Client: The most distinctive residue at this site is the conserved serine on which acyl carrier protein bears its phosphopantetheine arm. That protein is my target, and my binder is an antibody Fv.

Target: MDTFEKIRALLAEQLDVDPAKITMDSDIMSDFEADSLDIVDMVMTLEDEFGIEVPDDAIESLRTVGDVVNFVDSHAQN

Starting design: VH: EVQLVESGGGLVQPGGSLRLSCAASGFTISGYAMHWVRQAPGKGLEWVASIRSRKGATYYADSVKGRFTISADTSKNTAYLQMNSLRAEDTAVYYCARQSYRGFDYWGQGTLVTVSS VL: DIQMTQSPSSLSASVGDRVTITCRASQRLDRRNRLAWYQQKPGKAPKLLIYSASRLASGVPSRFSGSRSGTDFTLTISSLQPEDFATYYCQQSDLGRRATFGQGTKVEIK

Folding the sequences together gives this model.
């Protein structure tokens, strides 16, 4: 399963959203009715799933699903 | 700019009711958790209640559960605290605060509630 | 519920002193439990200083720092300034659910 497919599955489960409605351009807060604390919960799940650390100052750059995919792809090496 | 303004405090008799308002500007309250925190004269901070209005979730301190109700009207960008069955120990300055991942990053100036005969 | 116990309840210090305030959680905080420090001056609302145990809030001077060792959390002011005389509170919060404050530490001029 590629990075986008993994993240789509995680977001669909955590936010109770139809995975078919999740695209790279989806805005996590506005398109999925999430609040800023849902973003923190998502980041904690991503850290567990991909074995990465997300700095608190990077969280604000994670606006779209594509932002999350790109972050994970660039930080999950090795 | 982000601003929170509390109102509705005053003098009320024991057993009475009061409704506090927290008007927000510079952000949309549905994007954050909104909290009420109180401080009795000469005492420390005590968390009272929270609401995540987009999620439809509310939480209460044990000391107020069943007597206080937190709510939000997103069309007015305002949170509320309905306080019923008030007691002398509810006397405090009541602050509203916004919570982001950075903690309670913005607070109002507070509104005084005095419960006395 | 997670109880937060601060010590000391008060302290006296001089400008330039290194000040350390500790806060102990009644149980280990997991990643959902966020630890923060607040400063409050008389007649004013609290102000966020430190979030996530060790990160400075916007506009907070670098003389403030936070650290964690197990269930113990520490706020340090490396060189106390006149504007730092205030009451300090630790707080844990459960991602927008419940929160608990420590009882506060008053820092007074010596």
């Amino acid at each position: 399963m590629d990075t986008f497919e993994k993240i789509r599955a995680l977001l669909a489960e955590q936010l109770d959203v139809d995975p078919a409605k999740i695209t790279m351009d989806s805005d996590i807060m506005s398109d999925f009715e999430a609040d800023s604390l849902d973003i923190v919960d998502m980041v904690m799940t991503l850290e567990d799933e991909f074995g990465i650390e997300v700095p608190d100052d990077a969280i604000e750059s994670l606006r779209t699903v594509g932002d999350v995919v790109n972050f994970v792809d660039s930080h999950a090496q090795n | 700019e982000v601003q929170l303004v509390e109102s509705g405090g005053g003098l009320v008799q024991p057993g009475g009711s009061l409704r506090l308002s927290c008007a927000a500007s510079g952000f949309t309250i549905s994007g954050y958790a909104m909290h009420w925190v109180r401080q009795a004269p000469g005492k420390g901070l005590e968390w009272v209640a929270s609401i995540r209005s987009r999620k439809g979730a509310t939480y209460y301190a044990d000391s107020v559960k069943g007597r206080f109700t937190i709510s939000a009207d997103t069309s007015k960008n305002t949170a509320y605290l309905q306080m019923n069955s008030l007691r002398a120990e509810d006397t405090a300055v009541y602050y509203c605060a916004r919570q982001s991942y950075r903690g309670f990053d913005y607070w109002g100036q507070g509104t005084l509630v005095t419960v006395s005969s | 519920d997670i109880q937060m116990t601060q010590s000391p309840s008060s302290l006296s210090a001089s400008v330039g002193d290194r000040v350390t305030i500790t806060c102990r959680a009644s149980q280990r905080l997991d990643r959902r439990n966020r630890l923060a420090w607040y400063q409050q001056k008389p007649g004013k609302a609290p102000k966020l200083l430190i979030y996530s145990a060790s990160r400075l809030a916007s506009g907070v001077p670098s003389r403030f720092s936070g650290s964690r060792s197990g269930t113990d959390f520490t706020l340090t002011i490396s060189s106390l300034q006149p504007e730092d005389f205030a009451t300090y509170y630790c707080q844990q919060s459960d991602l927008g659910r419940r929160a608990t404050f420590g009882q506060g530490t008053k820092v007074e001029i010596k």

Consultant: That serine is target S36, amid acidic and hydrophobic side chains. Numbering is sequential along each chain. The structures are predicted, and every verdict on binding is computed from them rather than measured.

Client: What does light-chain R32W do in the opening round?

Consultant: It ranks level with the start, which remains the running best. Tryptophan gives up arginine's salt bridge to target D41 but lies against D41 and M44, perhaps an even trade.

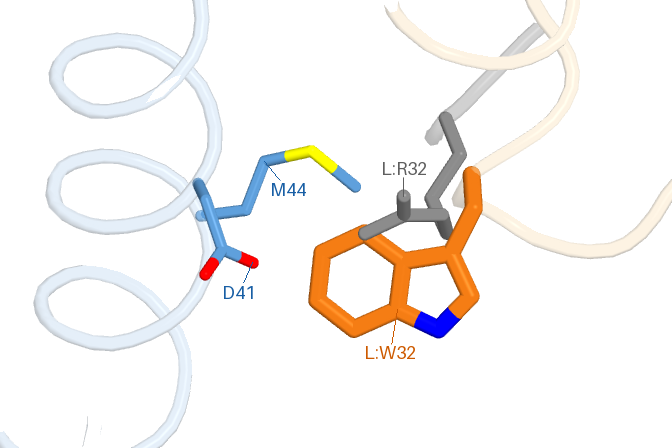
Light-chain R32W beside target D41 and M44, with the old side chain gray, the new orange and target residues blue. Only one of the repeated predictions is pictured each time, with dashes for its possible hydrogen bonds; a bond that most other predictions lack is treated as absent in the text.

Client: And heavy-chain Y101K + light-chain G96S?

Consultant: The pair is predicted to weaken binding. The CDR-H3 tyrosine covers target V40, I59 and E60 and hydrogen-bonds to E60, while the glycine only grazes L37. The variant has no reliable pose, and neither substitution can be blamed alone.

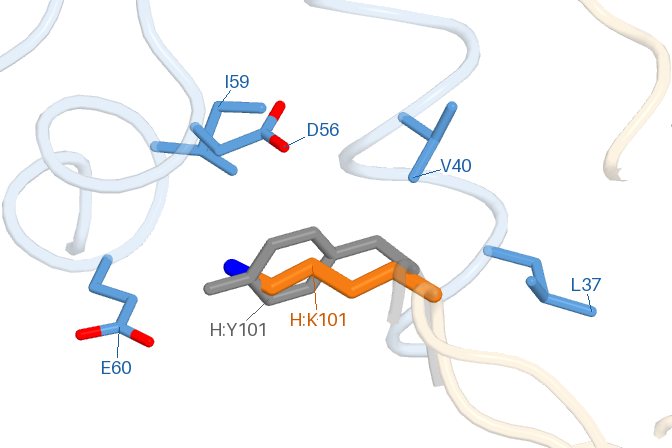
Heavy-chain Y101K near target V40, I59 and E60.

Client: What about heavy-chain S30D + light-chain R31N?

Consultant: The ranking holds steady. Heavy-chain position 30 skims target D35 either way. Asparagine keeps the contact with target M44 but loses arginine's salt bridges to E47 and D48, and light-chain R32 slips off M44. Those contacts seem dispensable in this combination.

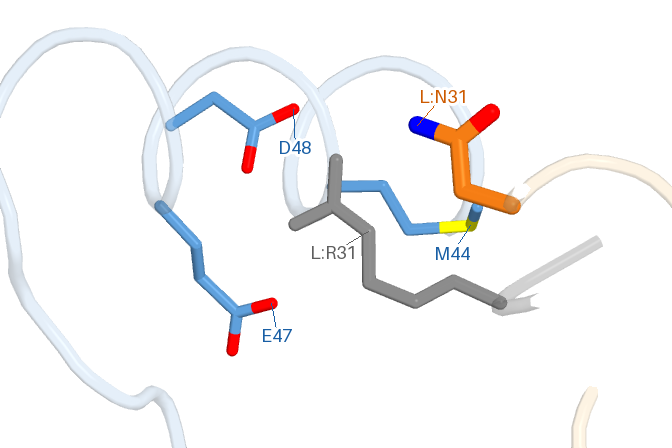
Light-chain R31N with target M44, E47 and D48.

Client: How does heavy-chain K55E + Y101R fare?

Consultant: It underperforms in silico, with no dependable pose. The CDR-H2 lysine forms a salt bridge with target D38, which glutamate would plausibly repel, but the tyrosine is removed too, so the cause is unresolved.

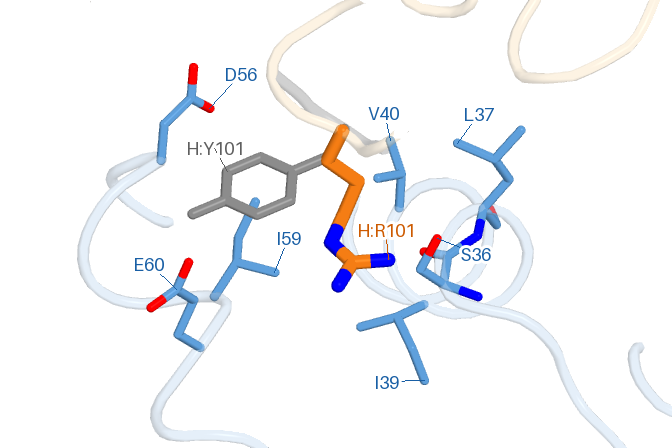
Heavy-chain Y101R laid onto the earlier design's pose, near target V40, I59 and E60.

Client: Light-chain R55H?

Consultant: No predicted change. In CDR-L2, arginine brushes target P55 and D56, and histidine brushes only D56, so little seems to be lost or gained.

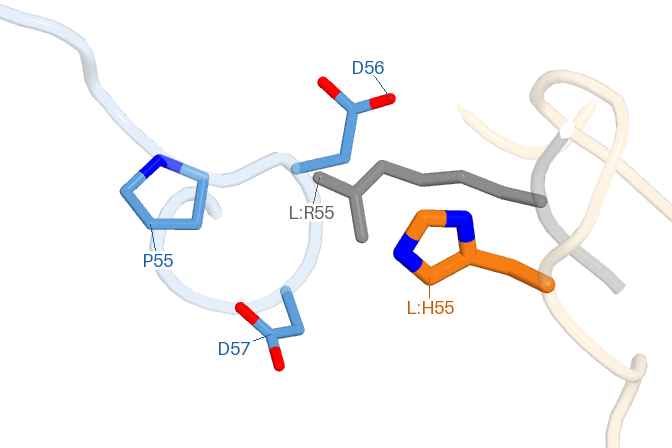
Light-chain R55H beside target P55, D56 and D57.

Client: And light-chain S52G, in the same loop?

Consultant: It ranks about the same. Serine's hydrogen bond to target D56 disappears, as does light-chain R32's contact with M44. Heavy-chain Y101 gains a hydrogen bond to the D56 backbone, which may compensate.

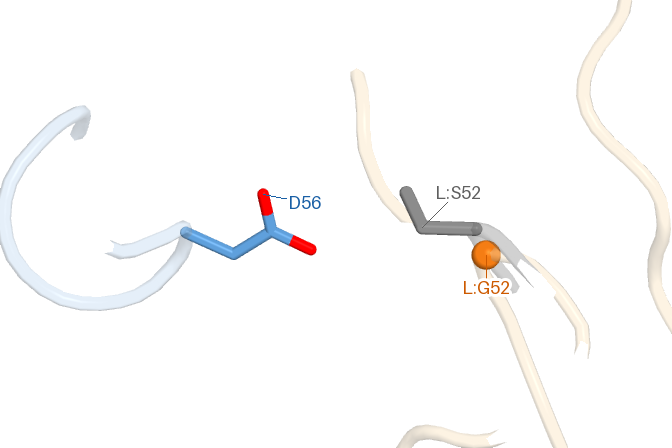
Light-chain S52G beside target D56.

Client: What comes of heavy-chain G31Y + R52S?

Consultant: This is expected to be a weaker binder. The CDR-H1 glycine hydrogen-bonds through its backbone to target S36, and the CDR-H2 arginine forms salt bridges with D35 and D38. Added bulk or lost charge could be responsible, but the pose is too uncertain to say.

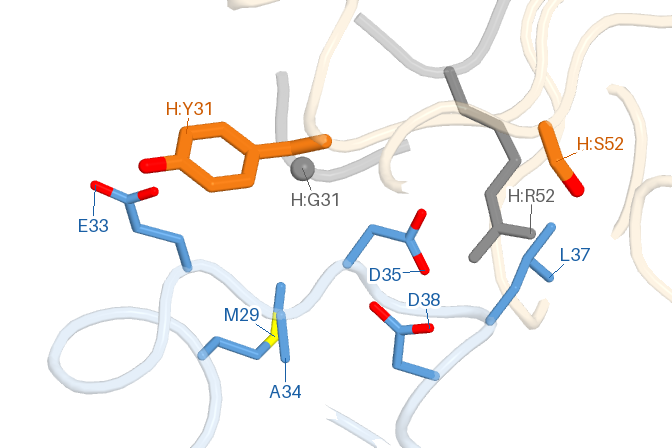
Heavy-chain G31Y + R52S near target M29, D35 and D38.

Client: Heavy-chain S100I + Y101R?

Consultant: It ties with the running best. Position 100 stays marginal, skimming target L37. Arginine keeps contact with V40 and I59 and trades the E60 hydrogen bond for a D56 salt bridge, while light-chain R32 leaves M44. Arginine can evidently serve here, which casts suspicion on heavy-chain K55E earlier.

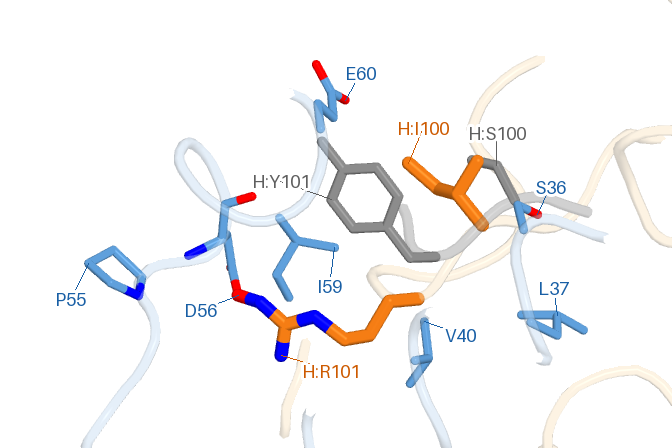
Heavy-chain S100I + Y101R near target L37, V40, D56 and I59.

Client: What about heavy-chain S30E + light-chain L95I?

Consultant: Neither a predicted gain nor a loss. Glutamate, like serine, hardly reaches target D35. The CDR-L3 isoleucine adds target L37 to leucine's V40 contact, but heavy-chain Y101 loses V40, so packing may simply be redistributed.

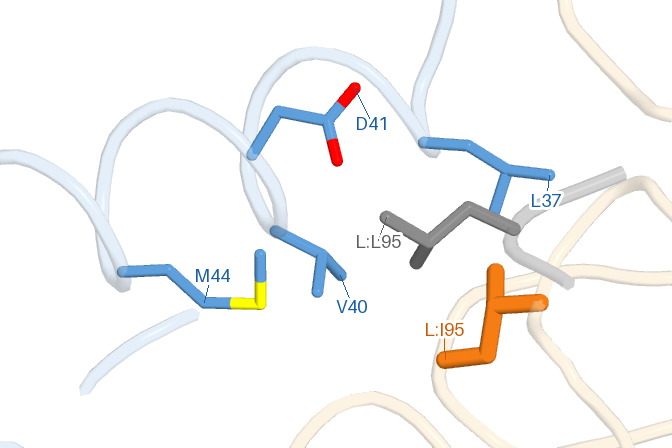
Light-chain L95I with target L37 and V40.

Client: And heavy-chain R52M alone?

Consultant: It ranks far worse, and no trustworthy pose emerges. Methionine is long but uncharged and cannot form the salt bridges to target D35 and D38, which suggests they anchor the interface. The start remains the running best.

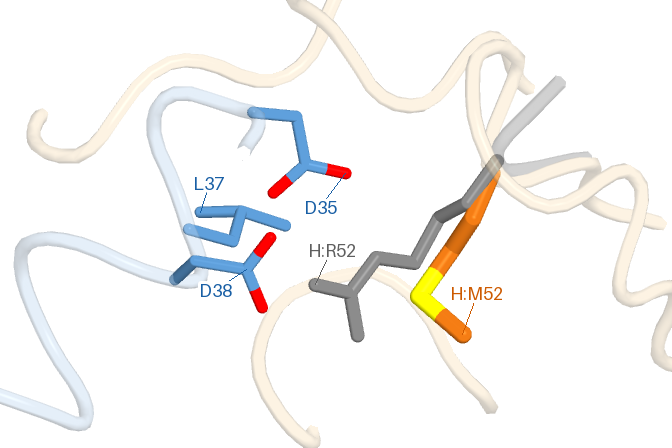
Heavy-chain R52M laid onto the earlier design's pose, near target D35, L37 and D38.

Client: How about heavy-chain R102L + light-chain R55Y?

Consultant: The pair is predicted to strengthen binding and becomes the running best. Leucine forfeits a salt bridge to target E60 and finds no stable partner. Tyrosine, replacing a glancing arginine, rests on target D56 and D57 and hydrogen-bonds to the D56 backbone, while light-chain S52 also settles against D56. That closer fit is a plausible cause, though neither substitution is isolated.

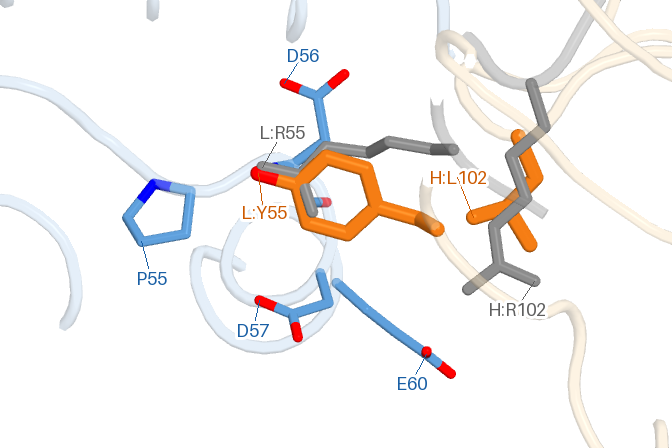
Heavy-chain R102L + light-chain R55Y near target D56, D57 and E60.

Client: With those carried forward, heavy-chain G31D?

Consultant: The ranking is essentially unchanged, so glycine stays. Aspartate preserves the backbone hydrogen bond to target S36, which needs no particular side chain, and its added contacts, including M29, bring no evident benefit.

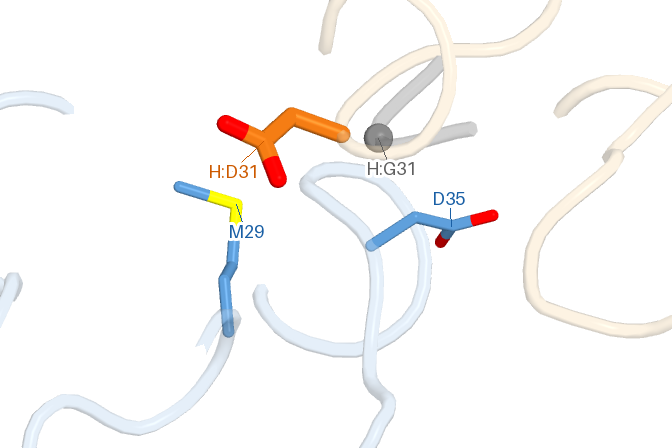
Heavy-chain G31D beside target M29 and D35.

Client: Light-chain R34K + Y51P?

Consultant: A predicted loss. Lysine drops arginine's salt bridge to target D56 and merely grazes V40, while proline loses the framework tyrosine's D56 contact. Light-chain S52's packing and Y55's hydrogen bond there go too, suggesting that the cluster around D56 loosens.

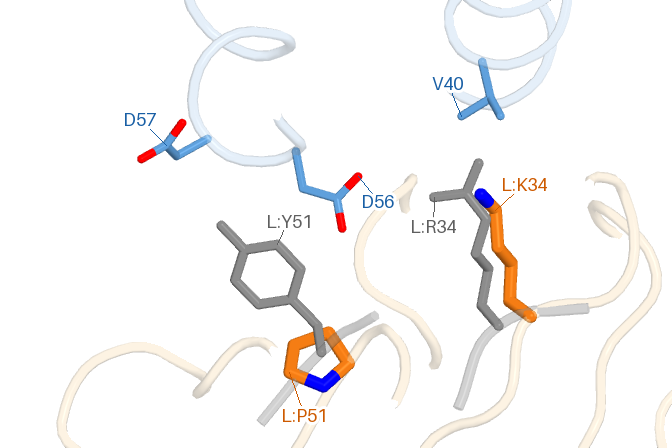
Light-chain R34K + Y51P near target V40, D56 and D57.

Client: What does light-chain R32F do?

Consultant: It ranks worse. Phenylalanine keeps target M44 but loses the D41 salt bridge, without the D41 packing that tryptophan offered. Light-chain Y55 also loses its hydrogen bond to D56, and a new one from heavy-chain R54 to the target M29 backbone apparently cannot compensate.

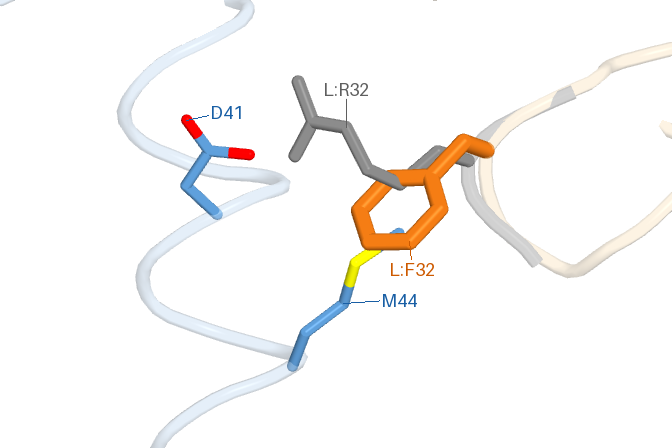
Light-chain R32F with target D41 and M44.

Client: And heavy-chain S100D + light-chain R32F?

Consultant: This outperforms the running best in silico and replaces it. Phenylalanine again touches target M44 without D41, and since it underperforms alone, the aspartate makes the difference in this pairing. Yet that residue only skims target S36. Heavy-chain Y101 now leans on S36, so the effect may be indirect, through the shape of CDR-H3.

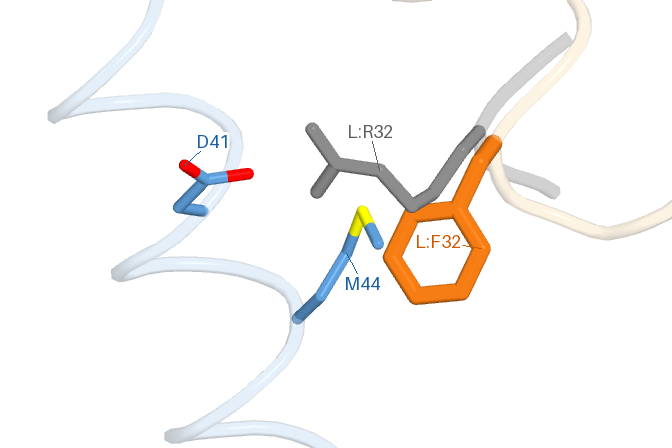
Light-chain R32F, here accompanying heavy-chain S100D, with target D41 and M44.

Client: On that design, heavy-chain Y101T?

Consultant: The predicted loss is large. Tyrosine spans target S36, I39, V40, I59 and E60, whereas threonine reaches only V40 and I59, and light-chain Y55 loses its D56 hydrogen bond. A short side chain probably leaves this surface underfilled.

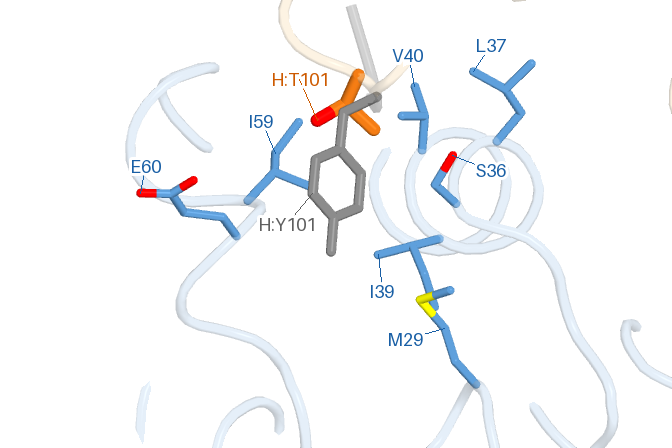
Heavy-chain Y101T near target S36, I39, V40, I59 and E60.

Client: Heavy-chain L102Y?

Consultant: It is expected to be a stronger binder and becomes the running best. Leucine by now touches target V40 and D56, and tyrosine extends that to I59. Covering more hydrophobic surface likely outweighs the loss of light-chain Y55's hydrogen bond to D56.

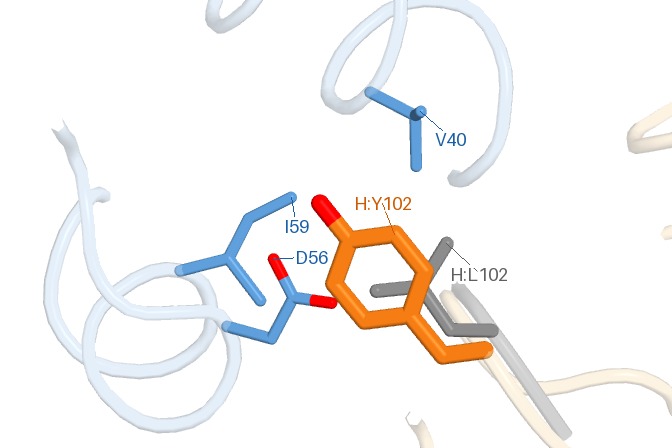
Heavy-chain L102Y with target V40, D56 and I59.

Client: And heavy-chain Y32H + Y101V?

Consultant: It underperforms by a wide margin. Histidine only brushes target D35 and S36, where tyrosine sat against S36, and valine retains just V40 and I59. Light-chain L95 gains V40, but light-chain R31 loses its E47 salt bridge. The result echoes threonine's, though histidine may contribute.

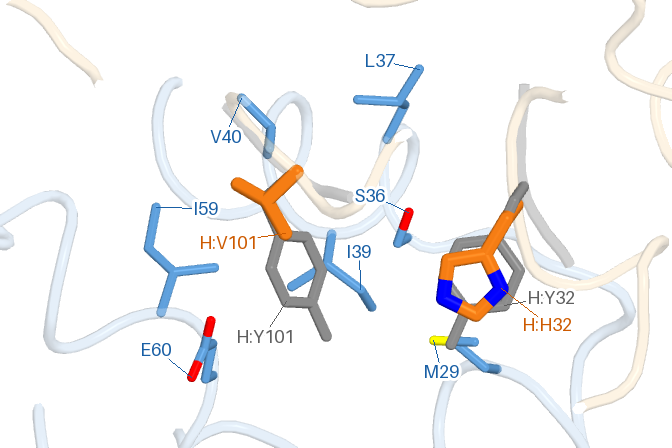
Heavy-chain Y32H + Y101V near target S36, V40, I59 and E60.

Client: Which design is best overall?

Consultant: The one carrying heavy-chain S100D + R102Y and light-chain R32F + R55Y. It ranks far better than the start, with a confidently predicted interface.

Final design: VH: EVQLVESGGGLVQPGGSLRLSCAASGFTISGYAMHWVRQAPGKGLEWVASIRSRKGATYYADSVKGRFTISADTSKNTAYLQMNSLRAEDTAVYYCARQDYYGFDYWGQGTLVTVSS VL: DIQMTQSPSSLSASVGDRVTITCRASQRLDRFNRLAWYQQKPGKAPKLLIYSASYLASGVPSRFSGSRSGTDFTLTISSLQPEDFATYYCQQSDLGRRATFGQGTKVEIK

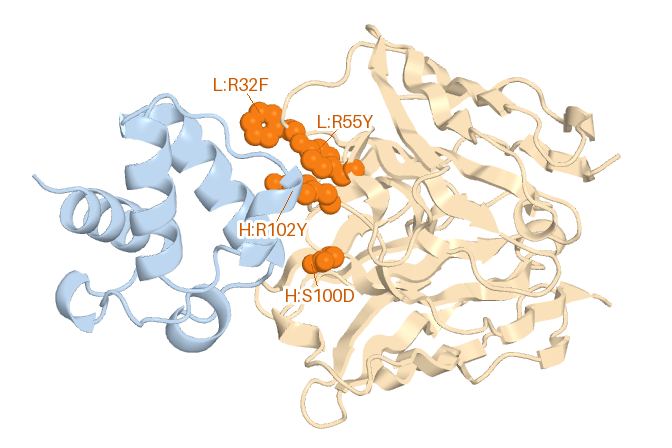
The final complex, with the target pale blue, the binder pale orange and side chains that differ from the start as orange spheres.

Client: So what does this target want from a binder?

Consultant: The predictions favor positive charge facing target D35 and D38, above all heavy-chain R52, with K55 alongside. They favor large side chains over target V40 and I59, best supplied by tyrosines at heavy-chain 101 and 102. Around target D56 and D57, they favor light-chain R34, Y51 and Y55, although these are only judged in paired substitutions. Target S36 takes a backbone hydrogen bond from heavy-chain 31 and aromatic packing from heavy-chain Y32 and Y101.

Avoid removing the charge at heavy-chain 52, shrinking heavy-chain 101 or disrupting the cluster around target D56. Be wary of light-chain F32 without heavy-chain D100. Not every target acid needs a salt bridge, since those to E47, D48 and E60 can be given up in some combinations without a predicted loss.